Variants of a minibinder against the minor tail protein

The target was the minor tail protein, or a portion of it: MADHVEFFDTLYQQWAMTTWAKDSYWMPEEDTSFPGSFNLIAVNPNTDERKPLAAFMDEADAEFVAGLHGAIPDLIRHLGEATDRADRLDEARDAAEGKYADVLLENAALREEIRSLEGELDK

The starting minibinder was: MSQDEKDKAFFREIMELLARLIEIFNKAIKKAEEMGADPERIESLKGMVDLAKKFYERSKAFVER

Co-folded model of the target and the binder:
Amino acid sequence: MADHVEFFDTLYQQWAMTTWAKDSYWMPEEDTSFPGSFNLIAVNPNTDERKPLAAFMDEADAEFVAGLHGAIPDLIRHLGEATDRADRLDEARDAAEGKYADVLLENAALREEIRSLEGELDK
Amino acid sequence: MSQDEKDKAFFREIMELLARLIEIFNKAIKKAEEMGADPERIESLKGMVDLAKKFYERSKAFVER
Repeated sequence: MADHVEFFDTLYQQWAMTTWAKDSYWMPEEDTSFPGSFNLIAVNPNTDERKPLAAFMDEADAEFVAGLHGAIPDLIRHLGEATDRADRLDEARDAAEGKYADVLLENAALREEIRSLEGELDK
Repeated sequence: MSQDEKDKAFFREIMELLARLIEIFNKAIKKAEEMGADPERIESLKGMVDLAKKFYERSKAFVER
């Protein structure tokens, strides 16, 4: 089943479209004019270029969003791997259940044939 | 711990992160509405909340499988 592949591709594309996703890290920065209020900024570590993203955030919220943004590619990869692993196990279970059902049907058919043959011998 | 149990534990952690992210976006939506922000930007934020909720439900389904 490929539903999760499309879903994770959508998440990755949305992440990739965020400000400087591949070339920056996001970080919180306390506002100098409003102490206790935090800005979220993108920073290019090679050029030190900075771009403001959001303002008036709680410190914990800004820290969380910045950290999660940086982790998204690794999280998506791990989730995809786990989902693929689970799908393969489900397919193996379904195949095994199908084989078991086939064996039960064959066994029942053979038992009926034996009963029929035994009936002919008892004539 | 089996690999399946490790994967489920990871998805449970993702659910917690998503719940917190949804709270943060809902605060941003309320703030944007109070400030009279452009309706297009407010709708975009609501779209992010909807996506996070769908991700949460997918993660929950994995855990409950």

All structures and binding effects described here were predicted by a model, and experiments might show something different.

Mutant 1. Asp4Met, near the start of the binder's first helix, greatly improved predicted binding over the starting design. The aspartate had made no lasting contact with the target, whereas the methionine lay against target Ala86. A flexible, nonpolar side chain probably covered this small hydrophobic spot better than a short, charged one could. Farther away, binder Arg41, Met48 and Leu51 gained contacts with target Leu53, Thr18 and Ile72, respectively. The change was kept, and this mutant became the reference.

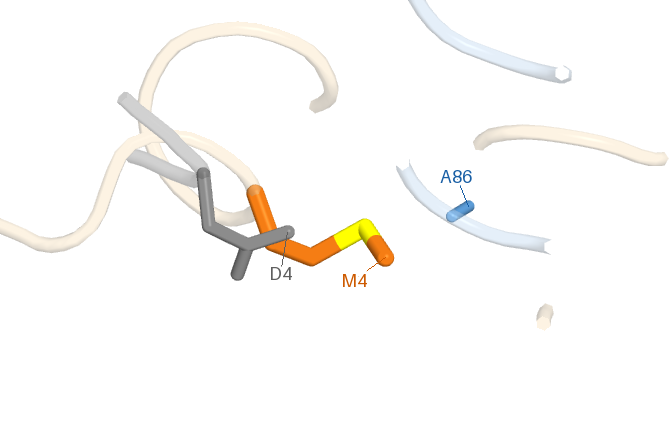
Asp4Met beside target Ala86, with the old side chain in gray, the new one in orange and the target residue in blue. Throughout, dashed lines are the polar contacts of just the one model drawn; the description keeps to bonds found in a majority of the models.

Mutant 2. Arg65Glu, at the binder's C-terminus, sharply reduced predicted binding. In the reference, the arginine rested on target Ala86 and formed salt bridges with target Asp87 and Asp90. With glutamate there, the binder could not be placed on the target with confidence. The likely cause was the loss of a positive charge facing this acidic patch, with repulsion added by the new carboxylate. Arg65 was retained.

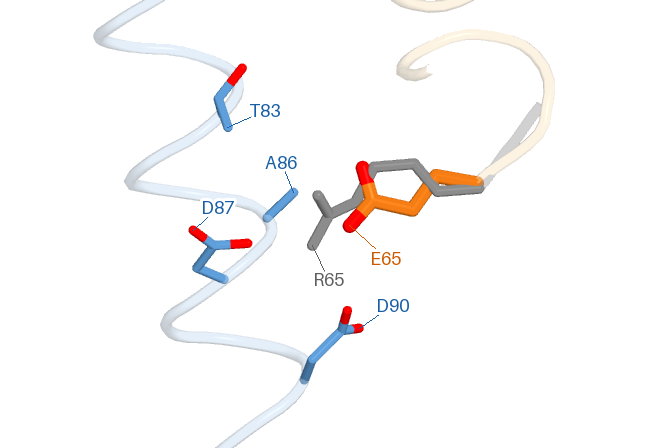
Arg65Glu overlaid on the reference pose, with target Thr83, Ala86, Asp87 and Asp90.

Mutant 3. With Arg20Ile in the first helix, predicted binding fell far below that of the reference. Isoleucine still lay against target Phe64, as arginine had, but could not replace the salt bridge to target Asp61. Among other shifts, binder Asp50 lost its hydrogen bond to target Gln14, and binder Arg58 gained a salt bridge to target Asp3. Arginine seemed to suit the site by offering both a hydrocarbon stem for the ring and a charge for the acid, and it stayed.

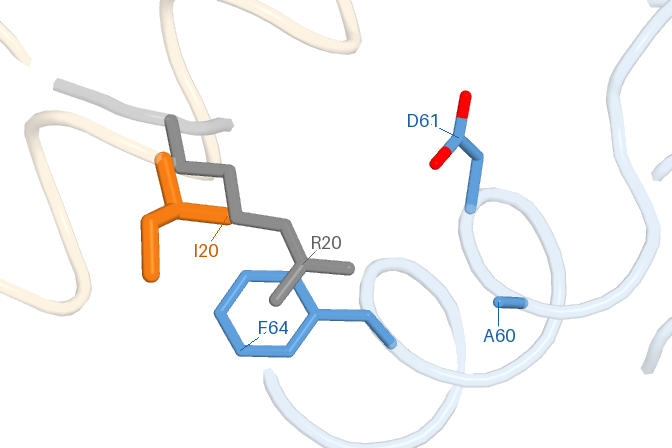
Arg20Ile with target Ala60, Asp61 and Phe64.

Mutant 4. Ser59Gly, in the second helix, reduced predicted binding and was not kept. The serine had only grazed target Leu79, and glycine made no stable contact. Nearby packing rearranged: binder Phe10 and Ile14 met target Leu79, while binder Phe11 left target His78. So light a contact hardly explained the result by itself, and glycine's tendency to loosen a helix may have contributed.

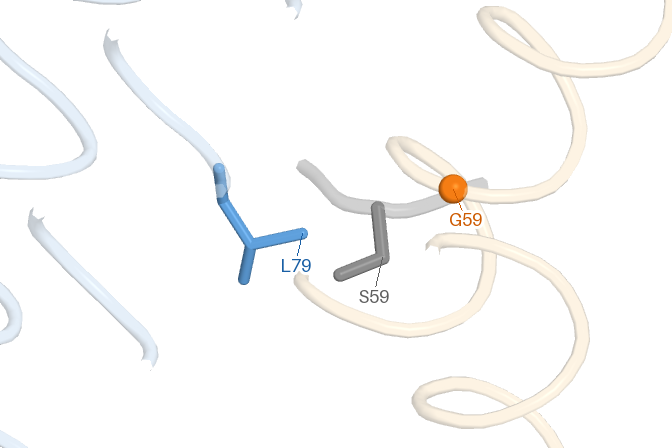
Ser59Gly next to target Leu79.

Mutant 5. Phe25Tyr added a hydroxyl to a ring in the first helix, and predicted binding was strongly reduced. Phenylalanine had packed against target Val65, but tyrosine found no steady partner. Binder Arg41 also came away from target Pro52 and Leu53, and binder Ser44 lost its hydrogen bond to target Thr19. The largely nonpolar site may have lacked either room or a hydrogen-bond partner for the hydroxyl. The reference stood.

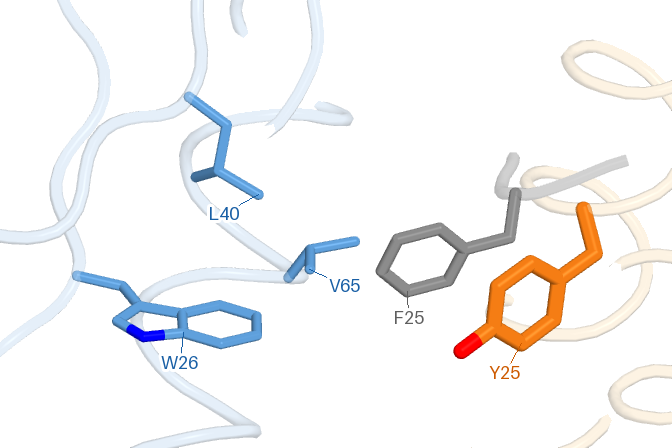
Phe25Tyr among target Trp26, Leu40 and Val65.

Mutant 6. Phe10Ile, also in the first helix, lowered predicted binding. The aromatic ring had lain across target Leu75 and His78, while isoleucine merely brushed target Leu79. Neighboring binder Phe11 lost target His78 too, and a new salt bridge from binder Lys27 to target Asp58 did not make up the difference. The shorter, branched side chain probably could not cover the same surface, and the change was dropped.

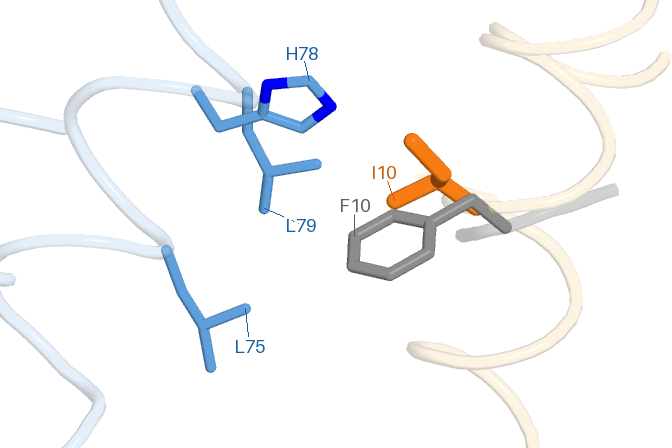
Phe10Ile with target Leu75, His78 and Leu79.

Mutant 7. At the next position, Phe11Gln caused a large reduction in predicted binding. The phenylalanine had sat against target His78 and Leu79, and the glutamine mutant gave no reliable bound arrangement. A polar amide was presumably a poor substitute for a broad hydrophobic ring on this face of the target helix. The reference kept Phe11.

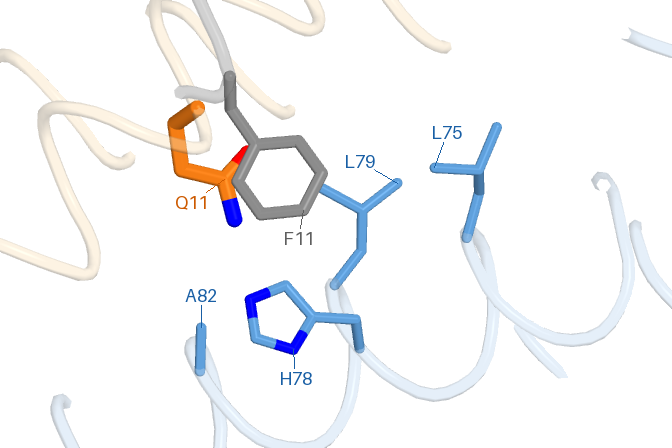
Phe11Gln with target Leu75, His78, Leu79 and Ala82.

Mutant 8. Phe11Arg left predicted binding far weaker than that of the reference. The binder shifted on the target, and instead of packing against target His78 and Leu79, residue 11 lay on target Phe7 and hydrogen-bonded to the backbone of target Asp3. Binder Met4 lost target Ala86, and binder Asp7 lost target Ala82 and Arg85, although binder Lys27 and Lys31 gained salt bridges to target Asp58. The shift suggested that the ring's site did not accommodate a charged group. The change was discarded.

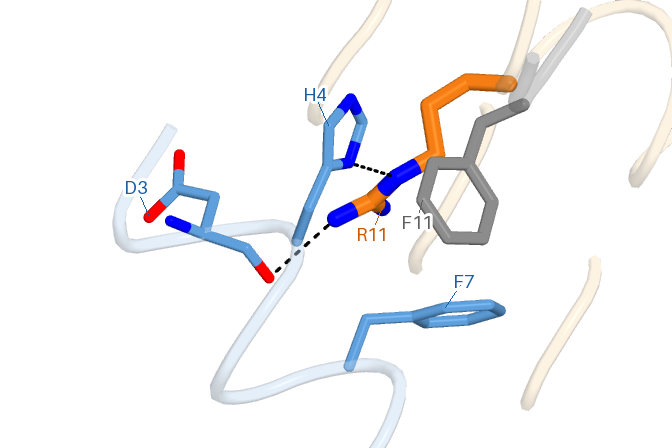
Phe11Arg with the reference binder overlaid on the mutant's pose, showing target Asp3, His4 and Phe7.

Mutant 9. Arg41Tyr, early in the second helix, reduced predicted binding. Arginine had lain along Pro52 and Leu53 on a target strand. Tyrosine instead met target Leu53 and Ala54 and hydrogen-bonded to the backbone of target Ala55, while binder Leu51 lost touch with target Ile72. The new contacts looked reasonable and did not clearly explain the decline, though giving up target Pro52 may have mattered. The reference remained as it was.

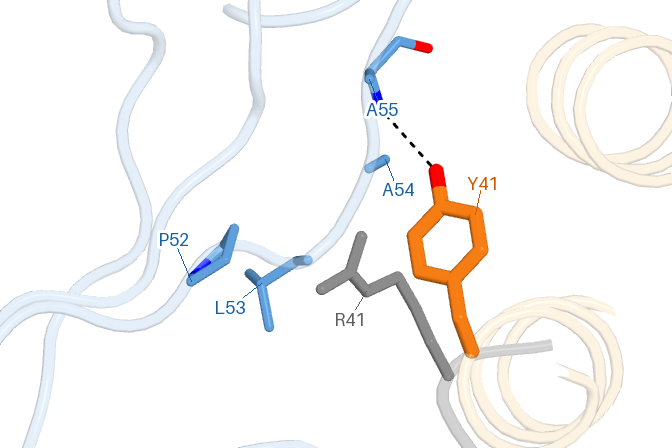
Arg41Tyr alongside target Pro52, Leu53, Ala54 and Ala55.

Mutant 10. With Ser44Ile, one helical turn farther on, predicted binding declined. The change traded a hydrogen bond to Thr19, in a target loop, for nonpolar contact with target Leu53. Binder Arg41 lost that same leucine, and binder Met48 and Leu51 lost target Thr18 and Ile72, respectively. Besides lacking a hydroxyl, the bulkier isoleucine may have displaced its neighbors. Serine was retained.

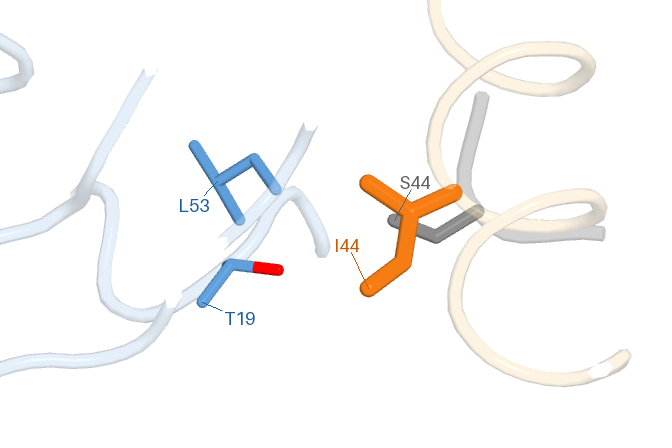
Ser44Ile with target Thr19 and Leu53.

Mutant 11. Phe11Asp, in the first helix, reduced predicted binding severely and was set aside. Without the ring that had covered target His78 and Leu79, no dependable model of the complex emerged. Aspartate is short and costly to bury. Since neutral polar, positive and negative replacements had all fared badly here, the common problem was probably the missing hydrophobic ring, whatever the charge.

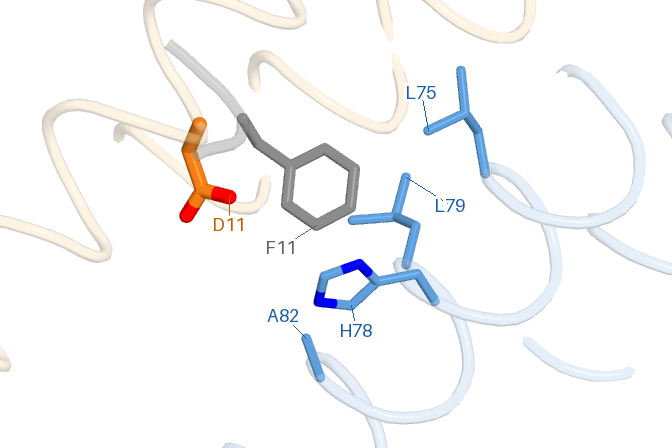
Phe11Asp superimposed on the reference pose, with target Leu75, His78, Leu79 and Ala82.

Mutant 12. Arg41Leu, in the second helix, gave weaker predicted binding than the reference. Where arginine had spanned target Pro52 and Leu53, leucine only skimmed Leu53. The hydrogen bond from binder Ser44 to target Thr19 disappeared, as did the contact between binder Leu51 and target Ile72. Hydrophobic character alone apparently did not replace the arginine's reach and shape, and the change was not adopted.

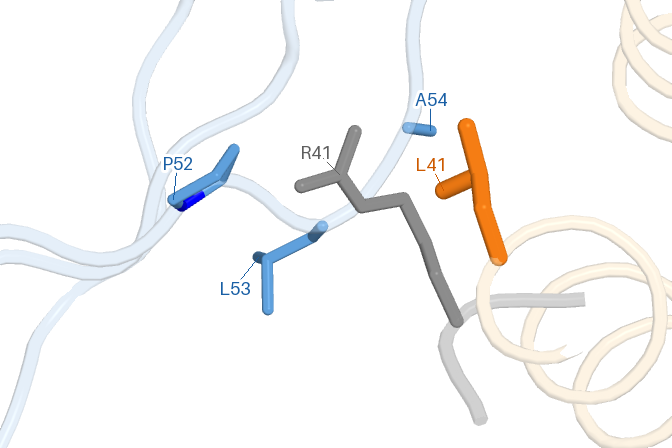
Arg41Leu near target Pro52, Leu53 and Ala54.

Mutant 13. Arg41Ala trimmed the same side chain to a methyl group and reduced predicted binding. Alanine held neither Pro52 nor Leu53 of the target. Binder Ser44 and Leu51 again lost target Thr19 and Ile72, though binder Asp7 gained a hydrogen bond to target His78. Tyrosine, leucine and alanine had each given up target Pro52, which suggested that a long, flexible side chain fitted this strand best. Arg41 stayed.

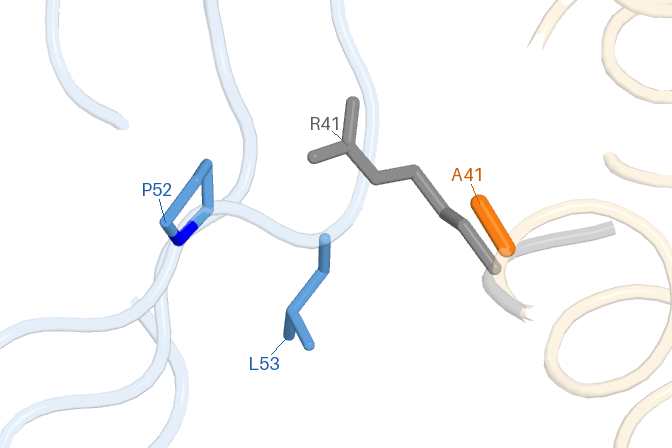
Arg41Ala with target Pro52 and Leu53.

Mutant 14. Phe55Met, in the second helix, led to reduced predicted binding. The phenylalanine had nestled among target Leu11, Leu75, Ile76 and Leu79, linking nonpolar residues from separate helices. Methionine kept target Ile76 and reached target Ile72 but left the leucines. Although also hydrophobic, its slender chain probably filled this broad hollow less well than a ring. The reference was unaltered.

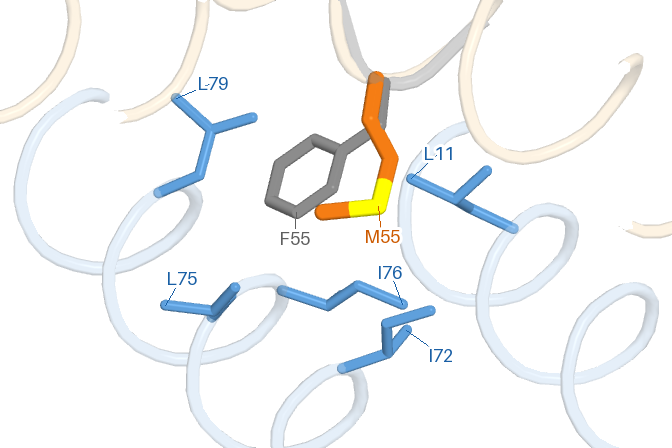
Phe55Met among target Leu11, Ile72, Leu75, Ile76 and Leu79.

Mutant 15. With Arg65Val at the C-terminus, predicted binding was greatly reduced. Valine could not reproduce the arginine's salt bridges to target Asp87 and Asp90, and the binder's placement became uncertain. Because an uncharged residue also did badly, repulsion was unlikely to be the whole explanation for the earlier glutamate result. The long, positive side chain itself appeared to matter, and it was kept.

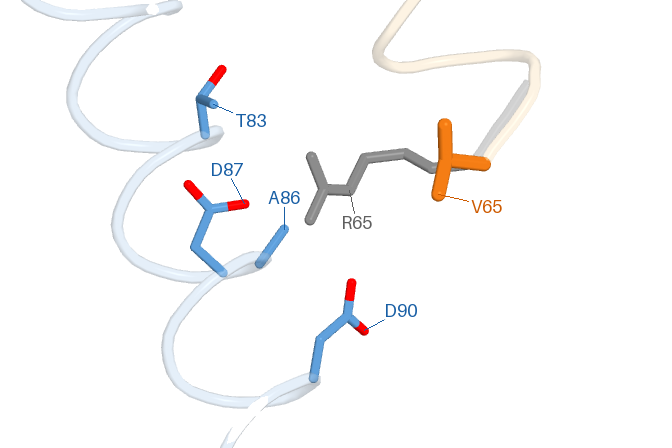
Arg65Val placed on the reference pose, with target Thr83, Ala86, Asp87 and Asp90.

Mutant 16. Arg58Ala, late in the second helix, improved predicted binding. The arginine had lain against target Phe7, Phe8 and Leu79 with no salt bridge to the target. Alanine kept only target Phe7, so added contact did not explain the gain; more plausibly, it spared the interface a bulky, charged group in hydrophobic surroundings. Binder Leu51 lost target Ile72 here as well, suggesting that this contact had not by itself decided the earlier results. The mutant, which still carried Asp4Met, became the reference.

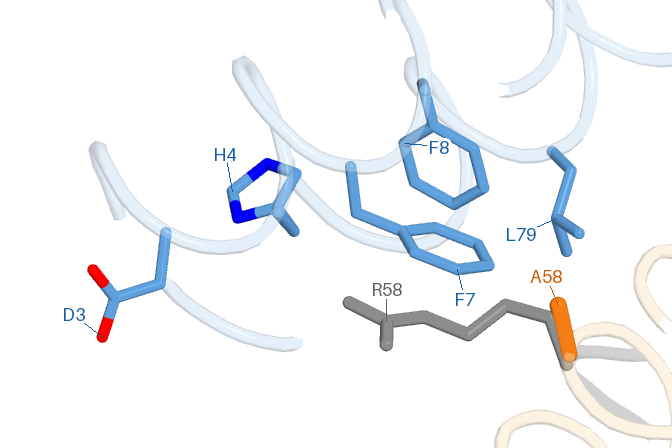
Arg58Ala with target Asp3, His4, Phe7, Phe8 and Leu79.

Mutant 17. Ser59Tyr, at the adjacent position, cut predicted binding far below that of the new reference. Serine had made only glancing contact with target Leu79, and the tyrosine mutant could not be positioned reliably. Its large ring may have crowded the interface, though no trustworthy contacts were available to show this. Together with the glycine result, this pointed to a need for a small side chain. The change was not kept.

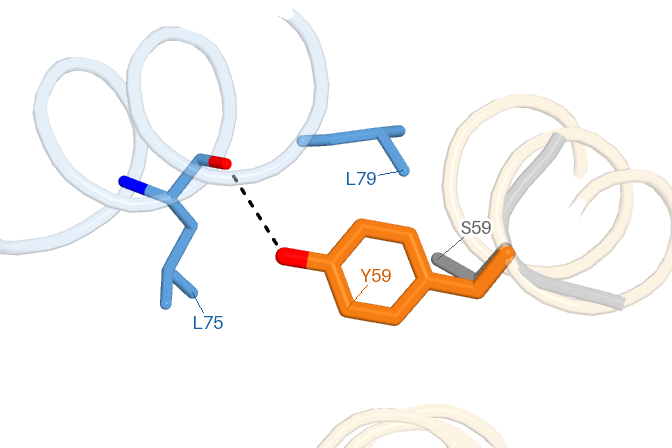
Ser59Tyr beside target Leu75 and Leu79.

The best design overall was mutant 16, combining Asp4Met and Arg58Ala. Its predicted binding was much improved over the start, and its interface was modelled with confidence.

Its sequence was: MSQMEKDKAFFREIMELLARLIEIFNKAIKKAEEMGADPERIESLKGMVDLAKKFYEASKAFVER

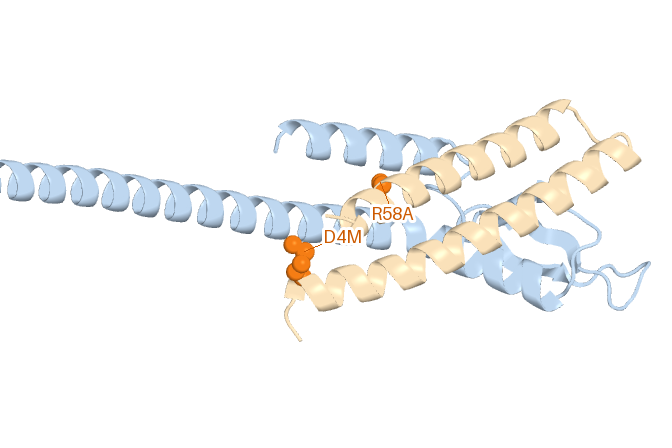
The final complex, with the target in pale blue, the binder in pale orange and the side chains of binder Met4 and Ala58 as orange spheres.

The predictions favored a binder that covered the target's hydrophobic helical surface with aromatic rings: binder Phe10 and Phe11 over target Leu75, His78 and Leu79, binder Phe55 among target Leu11, Leu75, Ile76 and Leu79, and binder Phe25 against target Leu40 and Val65. Around these, they favored arginine at binder position 20, facing target Asp61 and Phe64, and at position 65, facing target Asp87 and Asp90. Binder Arg41 was preferred along target Pro52 and Leu53, and the small, hydrogen-bonding binder Ser44 beside target Thr19. Methionine suited binder position 4, near target Ala86, while positions 58 and 59 did best with alanine and serine.

On the same predictions, the changes to avoid in the binder were polar or charged residues at position 11, nonaromatic substitutes at 10 and 55, a ring hydroxyl at 25, and loss of arginine at 20, 41 or 65. Added bulk at 44 or 59, glycine at 59, and a large charged side chain at 58 against the target's phenylalanines were also disfavored.